Reading a Nanobody Interface on Riboflavin Synthase

The target is riboflavin synthase from a Planctomycetota bacterium, possibly a single domain of the protein: MFTGIVERTGVVETAVGTGGGLALRLGVMDGSSRVPWRDVELGESIGVNGACLTVVDFDNGEGSAAVSFDVVPESLEKTALGALRPGDSVNIERSLRAGDSFGGHYVTGHVDGTGEVVEMERQGDQVLFRISTLSGLIDQMLDKGSIAVDGVSLTIVQVNRAECWFSFAAIPHTLAWTTFGALSAGQAVNIETDAFGKWALHGLRLENDQPGGEGRQ

The starting binder is a nanobody of 121 residues: QVQLQESGGGLEQPGGSLRLSCATSGVIDNTVFIGWYRQAPGKQRELVATFLAGGNTIYADFVEGRFTISRDNAKNTVYLQMNGLRPEDTAVYYCHALTVNRYTGDEYNYWGQGTQVTVSS

Backbone model:
């Protein structure tokens, strides 16, 4: 389980296709995190651009690690992980432990799909990002609702359902400590919609299926 | 901590060119933005161009491809090449940096003293 509070990045060391999957190795280093660095463990869950991946091999250093993951085909279909190349930066969040502070929002690490950066505009100390994506994901979003983009917990500024995009503002801390400071128009990002939005939409569909409800939804 | 010193302003004719320089000194930790703002008399200070932490750039719409931001990290200097100058580009141009402290998360804004750019009519 994750919070979407990302204070570390990693660098892709290798990304090699494996019969429909991907063998991914990252260099991960201590960042600005308030939590002291701890050694990586075999079988640990790590959020990589918001995708929950299991550590299958590692080499711990001093305040760092090289970490390997086997990405299954389903994860490649739902994420932009297949586009990663050596030298690319990724957002890293280690899973919550008992007693950790809970900031951000509930982030499962199960990416729902991808979006594309359409536009970036500086607004004061922030950068407003516009992300295009599929209507199915847009339907789960609300203005001022929570969303995870590449594993970063963000507040939605605006949803445009007709044009299928949403926007959010990245604050200076986010720009400094995540991949968002390097993000360009045209790049793909991973999207996880808020669990509350999914439950509300499910509840609405059940009401519409009752006798006497409006039909087609 | 961080000091910014602009140079390269002056008087120019419409269609002319100027190159602004911003020398940076001090400990620059985790720079989020570094670039240029301008302020014309009676107007609010506005973004011209900036680098983001990752090296990407953002330009204001009014730039219309006429200005180019660049930097030389070996010299700790950020440049603004201004071509196709117009009378409405007349303003004081400020170098700006926003940083985030690695350990505290505190944000710091740094401004230079400004350099005057005047484009005659």
């Amino acid at each position: 389980m994750f919070t979407g509070i990302v204070e570390r990045t990693g660098v892709v060391e290798t990304a090699v296709g494996t019969g429909g999957g991907l063998a991914l190795r990252l260099g991960v280093m201590d960042g600005s995190s308030r939590v002291p660095w701890r050694d990586v463990e075999l079988g640990e869950s790590i959020g990589v651009n918001g995708a929950c991946l299991t550590v299958v091999d590692f080499d711990n250093g001093e305040g760092s690690a090289a970490v390997s993951f086997d990405v299954v085909p389903e994860s490649l279909e739902k994420t932009a992980l297949g586009a990663l190349r050596p030298g690319d930066s990724v957002n890293i969040e280690r899973s919550l432990r008992a007693g950790d502070s809970f900031g951000g929002h509930y982030v499962t690490g199960h990416v729902d799909g991808t979006g594309e950066v359409v536009e970036m505009e500086r607004q004061g100390d922030q950068v407003l990002f516009r992300i295009s994506t599929l209507s199915g994901l847009i339907d789960q979003m609300l203005d001022k609702g929570s969303i995870a983009v590449d594993g970063v917990s963000l507040t939605i500024v605006q949803v445009n359902r007709a044009e299928c995009w949403f926007s959010f503002a990245a604050i200076p801390h986010t720009l400094a400590w995540t991949t968002f400071g390097a993000l360009s128009a045209g790049q793909a990002v991973n999207i996880e919609t808020d669990a509350f939005g999914k439950w509300a939409l499910h509840g609405l569909r059940l009401e519409n299926d009752q006798p006497g409800g409006e039909g087609r939804q | 901590q961080v000091q910014l010193q602009e140079s390269g302003g002056g008087l120019e004719q419409p269609g002319g060119s100027l190159r602004l320089s911003c020398a940076t000194s001090g400990v620059i930790d985790n720079t989020v933005f570094i670039g240029w703002y301008r302020q014309a008399p009676g107007k609010q200070r506005e973004l011209v161009a900036t680098f983001l932490a990752g090296g990407n750039t953002i330009y204001a719409d009014f730039v219309e491809g006429r200005f180019t931001i660049s930097r030389d990290n070996a010299k700790n200097t950020v440049y603004l090449q201004m071509n196709g100058l117009r009378p409405e580009d007349t303003a004081v141009y400020y170098c700006h940096a926003l940083t985030v402290n690695r350990y505290t998360g505190d944000e710091y804004n740094y401004w230079g003293q400004g350099t005057q750019v005047t484009v005659s009519s």

The site has a helical side, which includes target Pro172, His173, Leu175, Ala176, Trp177, Gly181 and Ala182, and a strand side, which includes Met120, Arg122 and Val127. Target Asp125 and Arg34 lie in loops. The nanobody meets this surface with its three binding loops, CDR1, CDR2 and CDR3, and with framework residues Tyr37 and Leu47. Numbering runs sequentially along each chain and follows no antibody scheme.

All structures and binding effects here are computed estimates, and none has been tested by experiment. Every swap is in the binder, and each variant is compared with the current lead, which at first is the starting design.

What does Val100Thr, in CDR3, do to binding?

Prediction: The swap is expected to hurt, so the starting design stays. Binder Val100 rests against target Pro172, His173 and Ala176, whereas threonine only grazes Pro172, Ala176 and Trp177. The two side chains are similar in shape, but threonine has a hydroxyl in place of a methyl group. The likely cost is a polar group on a surface better served by hydrocarbon.

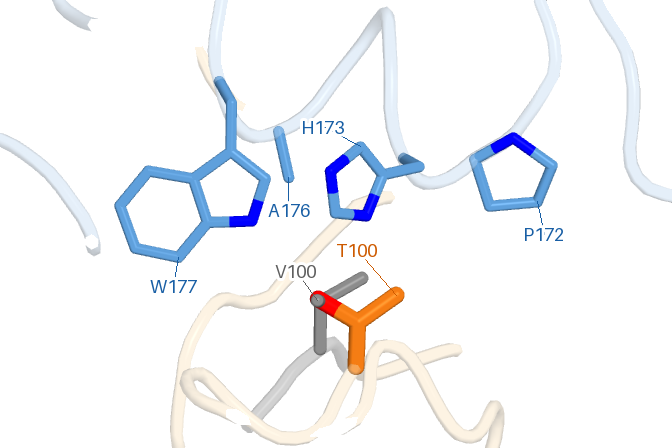
Val100Thr is shown near target Pro172, His173, Ala176 and Trp177, with the old side chain gray, the new one orange and the target's residues blue. Here and below, any dashes link polar atoms that lie close in one sampled model; the text follows the consensus of the predictions, so the two can differ.

How does Leu52Met/Asn56Gly/Asn109His fare, with two swaps in CDR2 and one in CDR3?

Prediction: This variant ranks better and becomes the current lead. Binder Leu52 only brushes target Val127 and Gly181, while the longer, more flexible methionine settles against both and reaches Met120. Binder Asn56 gives up hydrogen bonds to target Ser184 and the backbone of Ala182 and Leu183, and the glycine instead bonds backbone to backbone with Gly181. Binder His109 turns a faint contact with target Asp125 into a hydrogen bond. Any of these could contribute, and this variant cannot separate them.

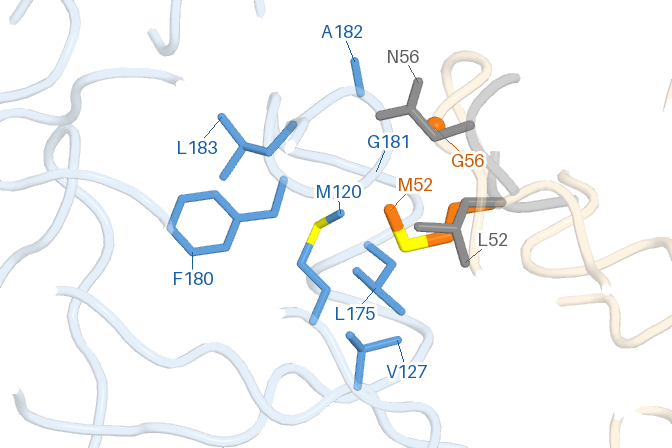
Asn56Gly and Leu52Met are shown with target residues including Met120, Val127, Gly181, Ala182 and Leu183.

What follows from Phe33Trp/Gly54Asn/Glu107Asp, one swap in each binding loop?

Prediction: The variant is far less likely to bind, by the model, and is dropped. In the current lead, binder Phe33 lies against target Arg122, Asp125, Val127 and Leu175, Gly54 skims Gly181 and Ala182, and Glu107 sits by Pro172 and Asp125. The variant cannot be placed reliably, so its contacts are unknown. Crowding by tryptophan or asparagine is plausible, but no single swap can be blamed.

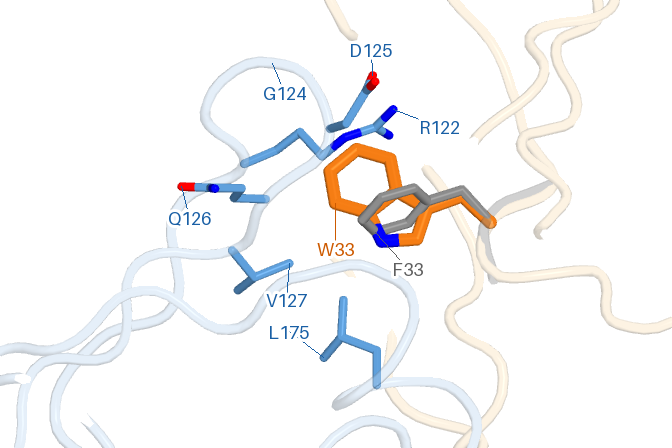
Phe33Trp is laid onto the earlier design's pose, near target Arg122, Asp125, Val127 and Leu175.

What about Phe33Pro alone, in CDR1?

Prediction: A large loss of affinity is expected, and the swap is discarded. The model finds no dependable arrangement for the complex. Phenylalanine spans the strand and helical sides of the site, from target Val127 to Leu175. Proline is probably too short to do that, and it also restricts the backbone and removes an amide hydrogen.

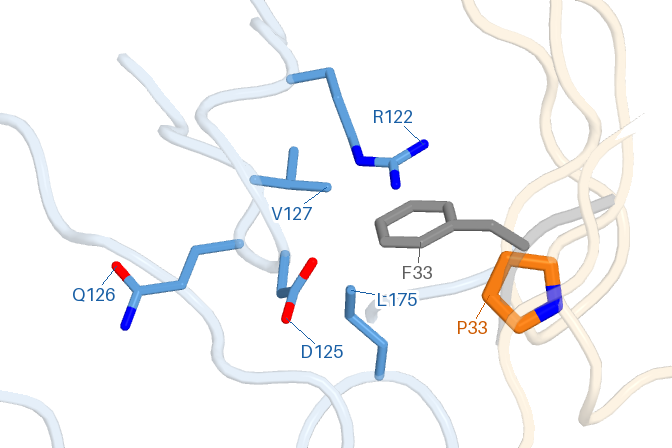
Phe33Pro is laid onto the earlier design's pose, beside target Arg122, Asp125, Val127 and Leu175.

Where does His109Ser, in CDR3, leave the design?

Prediction: It ranks about the same, and the current lead keeps histidine. The hydrogen bond to target Asp125 disappears, and serine makes no lasting contact with the target. The bond therefore seems to be worth little, perhaps because water can satisfy the same groups. This also suggests that the earlier gain owes more to the CDR2 swaps than to His109.

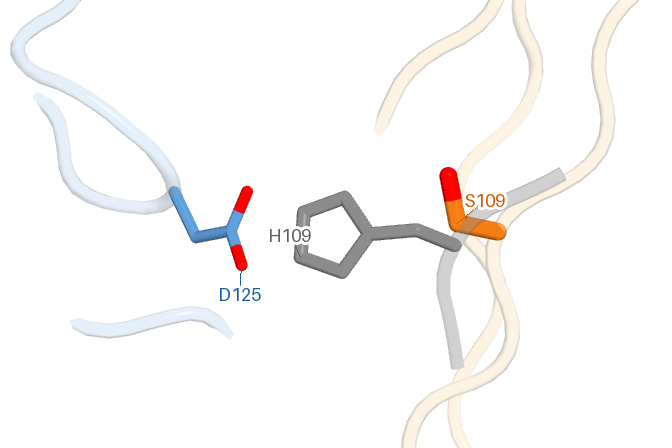
His109Ser is shown next to target Asp125.

What is the effect of Val100Ile, in CDR3?

Prediction: The swap is expected to enhance affinity and is carried forward. In the current lead, binder Val100 leans on target Pro172, and isoleucine, one carbon larger, reaches His173. Taken with the threonine result, this suggests that the helical surface favors a nonpolar side chain with enough length to cover it.

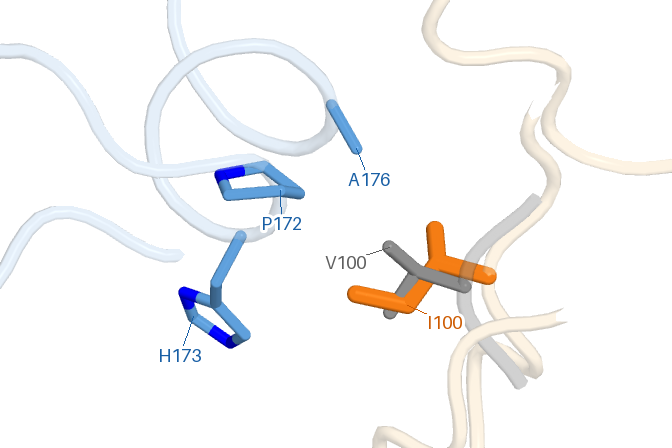
Val100Ile is shown with target Pro172, His173 and Ala176.

Does Tyr103Phe, also in CDR3, change anything?

Prediction: Modeled binding is essentially unchanged, so tyrosine stays. Either ring makes only glancing contact with target Arg34. The swap removes just a hydroxyl, which apparently does little for this interface.

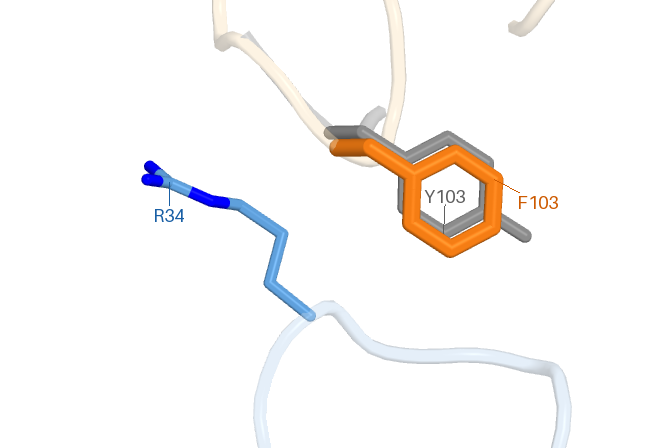
Tyr103Phe is shown beside target Arg34.

How does the design respond to Ile58Glu, in CDR2?

Prediction: It ranks far worse and is set aside. Binder Ile58 lies across target Met120, Arg122 and Val127, and with glutamate there the model cannot settle on a complex. A negative charge beside an arginine might look attractive, but methionine, valine and the stem of arginine offer a largely nonpolar surface. Glutamate would probably lose that packing and pay to shed its water as well.

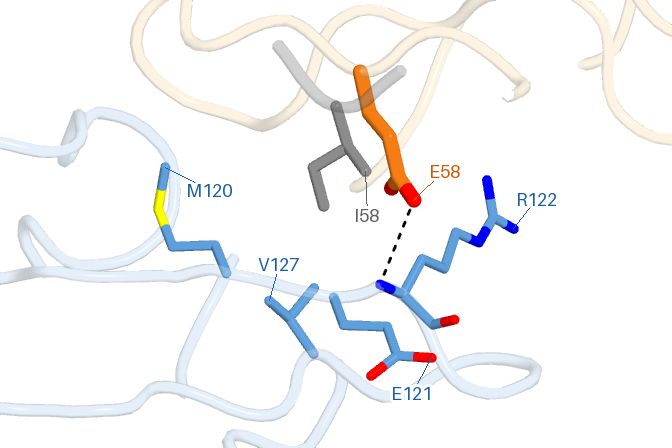
Ile58Glu is shown with target Met120, Glu121, Arg122 and Val127.

What happens with Phe33Gln, in CDR1?

Prediction: This swap is expected to hurt badly and is not kept. No trustworthy placement emerges to compare with the phenylalanine's contacts at target Arg122, Asp125, Val127 and Leu175. Glutamine has more reach than proline and leaves the backbone free, so backbone restriction cannot explain both results. What the two share is the loss of a broad, nonpolar ring.

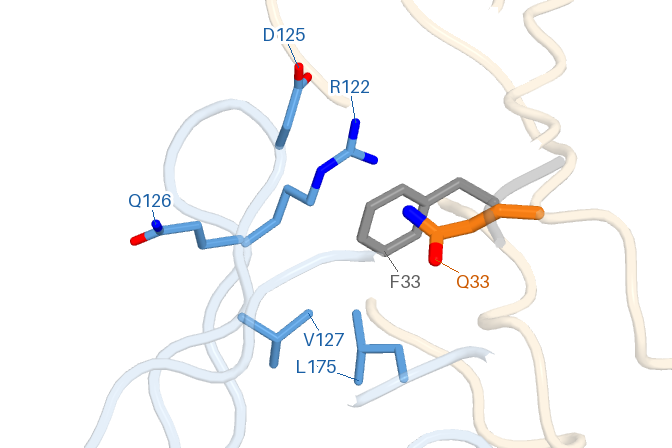
Phe33Gln is laid onto the earlier design's pose, among target Arg122, Asp125, Val127 and Leu175.

What does Glu107Thr, in CDR3, bring?

Prediction: By the model, the variant is more likely to bind, and it becomes the current lead. Binder Glu107 touches target Pro172 but holds its negative charge close to that of Asp125. Threonine keeps the proline contact and carries no charge, so relief of repulsion is the likely explanation. Nearby, binder Ile100 gains contact with target Trp177, and binder Tyr103 closes in on target Arg34.

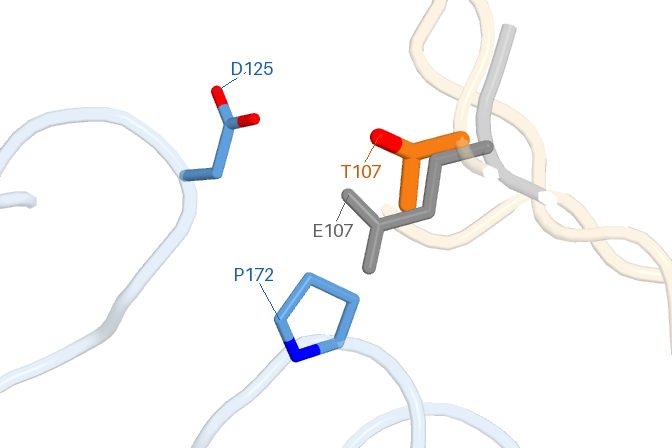
Glu107Thr is shown with target Asp125 and Pro172.

How about Ala53Ser/Leu98Val/Thr104Ser, spread over CDR2 and CDR3?

Prediction: The ranking hardly moves, and none of the swaps is adopted. Binder Ala53 bonds backbone to backbone with target Ala182, whereas serine donates or accepts a hydrogen bond at the backbone of Leu175, and binder Gly54 and Gly55 gain backbone bonds to target Gly181. Binder Val98 loosens the contact that leucine makes with target Asp125, and position 104 has no steady contact either way. The contacts seem to be rearranged without net benefit.

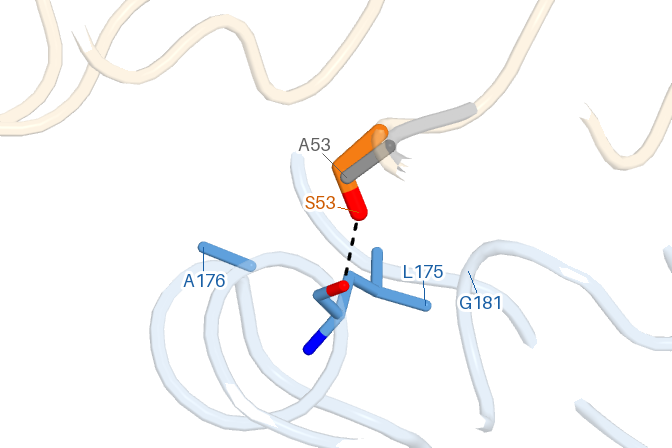
Ala53Ser is shown near target Leu175, Ala176 and Gly181.

What comes of Phe33Trp/Ala53Val/Gly54Ala, in CDR1 and CDR2?

Prediction: Affinity is expected to fall sharply, so the current lead stands. The model gives no reliable complex. Each swap adds bulk, either where binder Phe33 spans the site or where CDR2 runs close to target Gly181 and Ala182. Both variants containing Trp33 rank far worse, but both also alter Gly54, so the tryptophan is only a suspect.

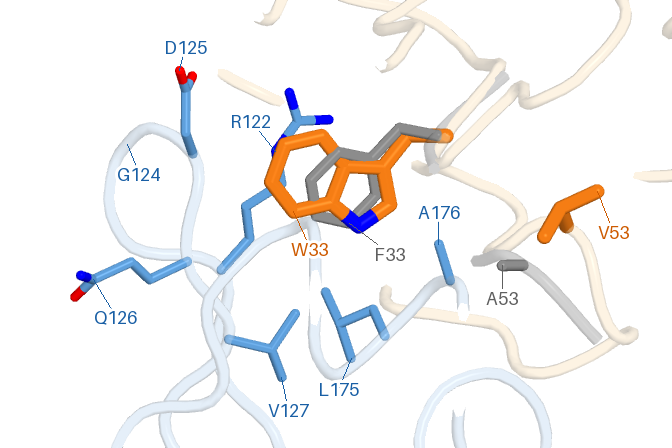
Phe33Trp and Ala53Val are shown with target residues including Arg122, Asp125, Val127, Leu175 and Ala176.

What does Thr104Ser do on its own?

Prediction: It is expected neither to help nor to hurt, and threonine remains. Neither side chain engages the target consistently from this CDR3 position. Binder Ile100 loses its contact with target Trp177 in this model, with no evident cost.

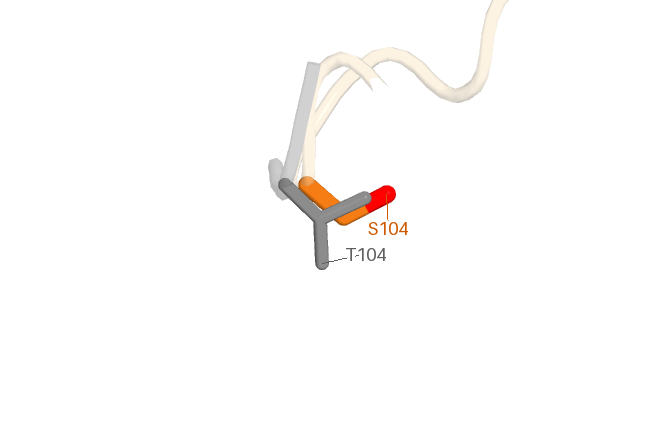
Thr104Ser is shown with no target residue close enough to be drawn.

And Leu98Val on its own?

Prediction: The variant ranks roughly level with the current lead, which keeps leucine. Binder Leu98 sits against target Asp125, while the shorter valine just reaches Asp125 and Arg122. Binder Thr107 gains a hydrogen bond to that aspartate and Tyr37 moves against target Arg122, though Tyr103 loses its hold on target Arg34. The neighbors may be making up for the smaller side chain.

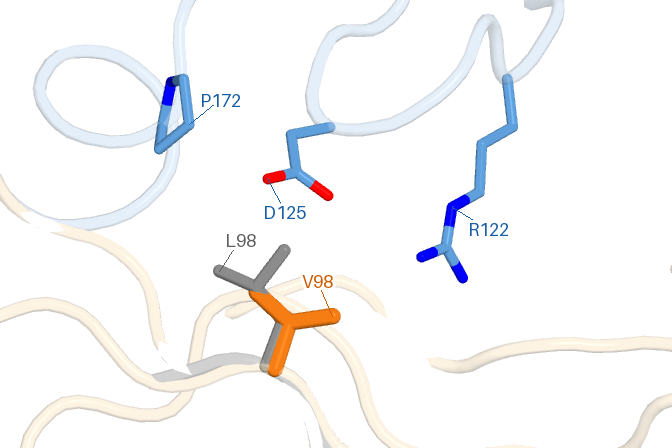
Leu98Val is shown with target Arg122, Asp125 and Pro172.

What is the outcome of Ile28Thr, in CDR1?

Prediction: No clear change in affinity is expected, and the swap is left out. Neither residue has a steady contact with the target, which probably explains why polarity is tolerated here. In CDR2, backbone bonds from binder Gly54 and Gly55 to target Gly181 replace the one from Ala53 to Ala182, a shift that the contacts at position 28 do not explain.

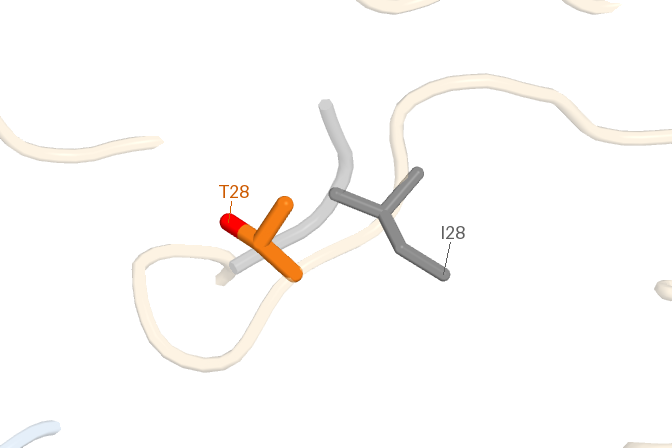
Ile28Thr is shown with no target residue near enough to appear.

How does Phe33Met/His96Arg/Ile100Ser fare, across CDR1 and CDR3?

Prediction: It ranks far worse and is not taken forward. Binder Met33 keeps contact with target Arg122, Asp125 and Val127 but loses Leu175. Binder His96 lightly touches target Arg122, and arginine in its place brings two positive charges together. Binder Ser100 only skims target Pro172, where isoleucine covers Pro172, His173 and Trp177. Lost packing and charge repulsion could both contribute, in unknown proportions.

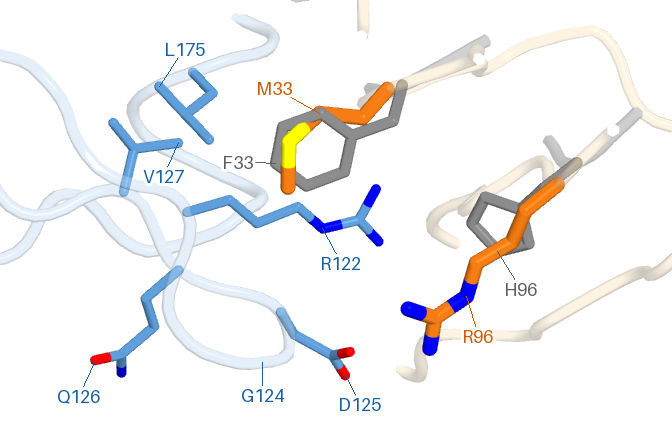
Phe33Met and His96Arg are shown with target residues including Arg122, Asp125, Val127 and Leu175.

The best design overall carries Leu52Met/Asn56Gly/Val100Ile/Glu107Thr/Asn109His. It ranks far better than the start, and its interface is predicted with confidence.

Its sequence is: QVQLQESGGGLEQPGGSLRLSCATSGVIDNTVFIGWYRQAPGKQRELVATFMAGGGTIYADFVEGRFTISRDNAKNTVYLQMNGLRPEDTAVYYCHALTINRYTGDTYHYWGQGTQVTVSS

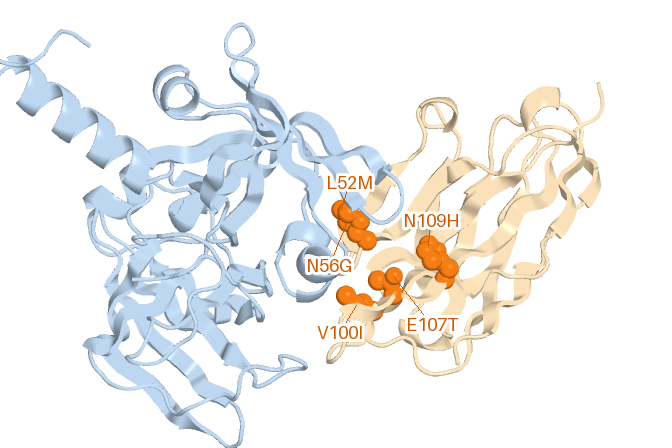
The whole final complex is shown with the target pale blue, the binder pale orange and the side chains that differ from the start as orange spheres.

For this target, the predictions favor a nonpolar core built from binder Phe33, bridging target Val127 and Leu175, Ile58 against Arg122 and Val127, and Ile100 over Pro172, His173 and Trp177. They favor an uncharged residue such as threonine at binder position 107, near target Asp125. In CDR2 they favor Met52 and Gly56, supported only in combination, with the loop's backbone bonding to target Gly181 and Ala182. Binder positions 28, 98, 103, 104 and 109 tolerate the swaps tried.

The predictions argue against replacing Phe33, putting a charge at position 58, or using a small polar residue at position 100. More tentatively, they discourage added bulk at position 54 and a positive charge at position 96, beside target Arg122.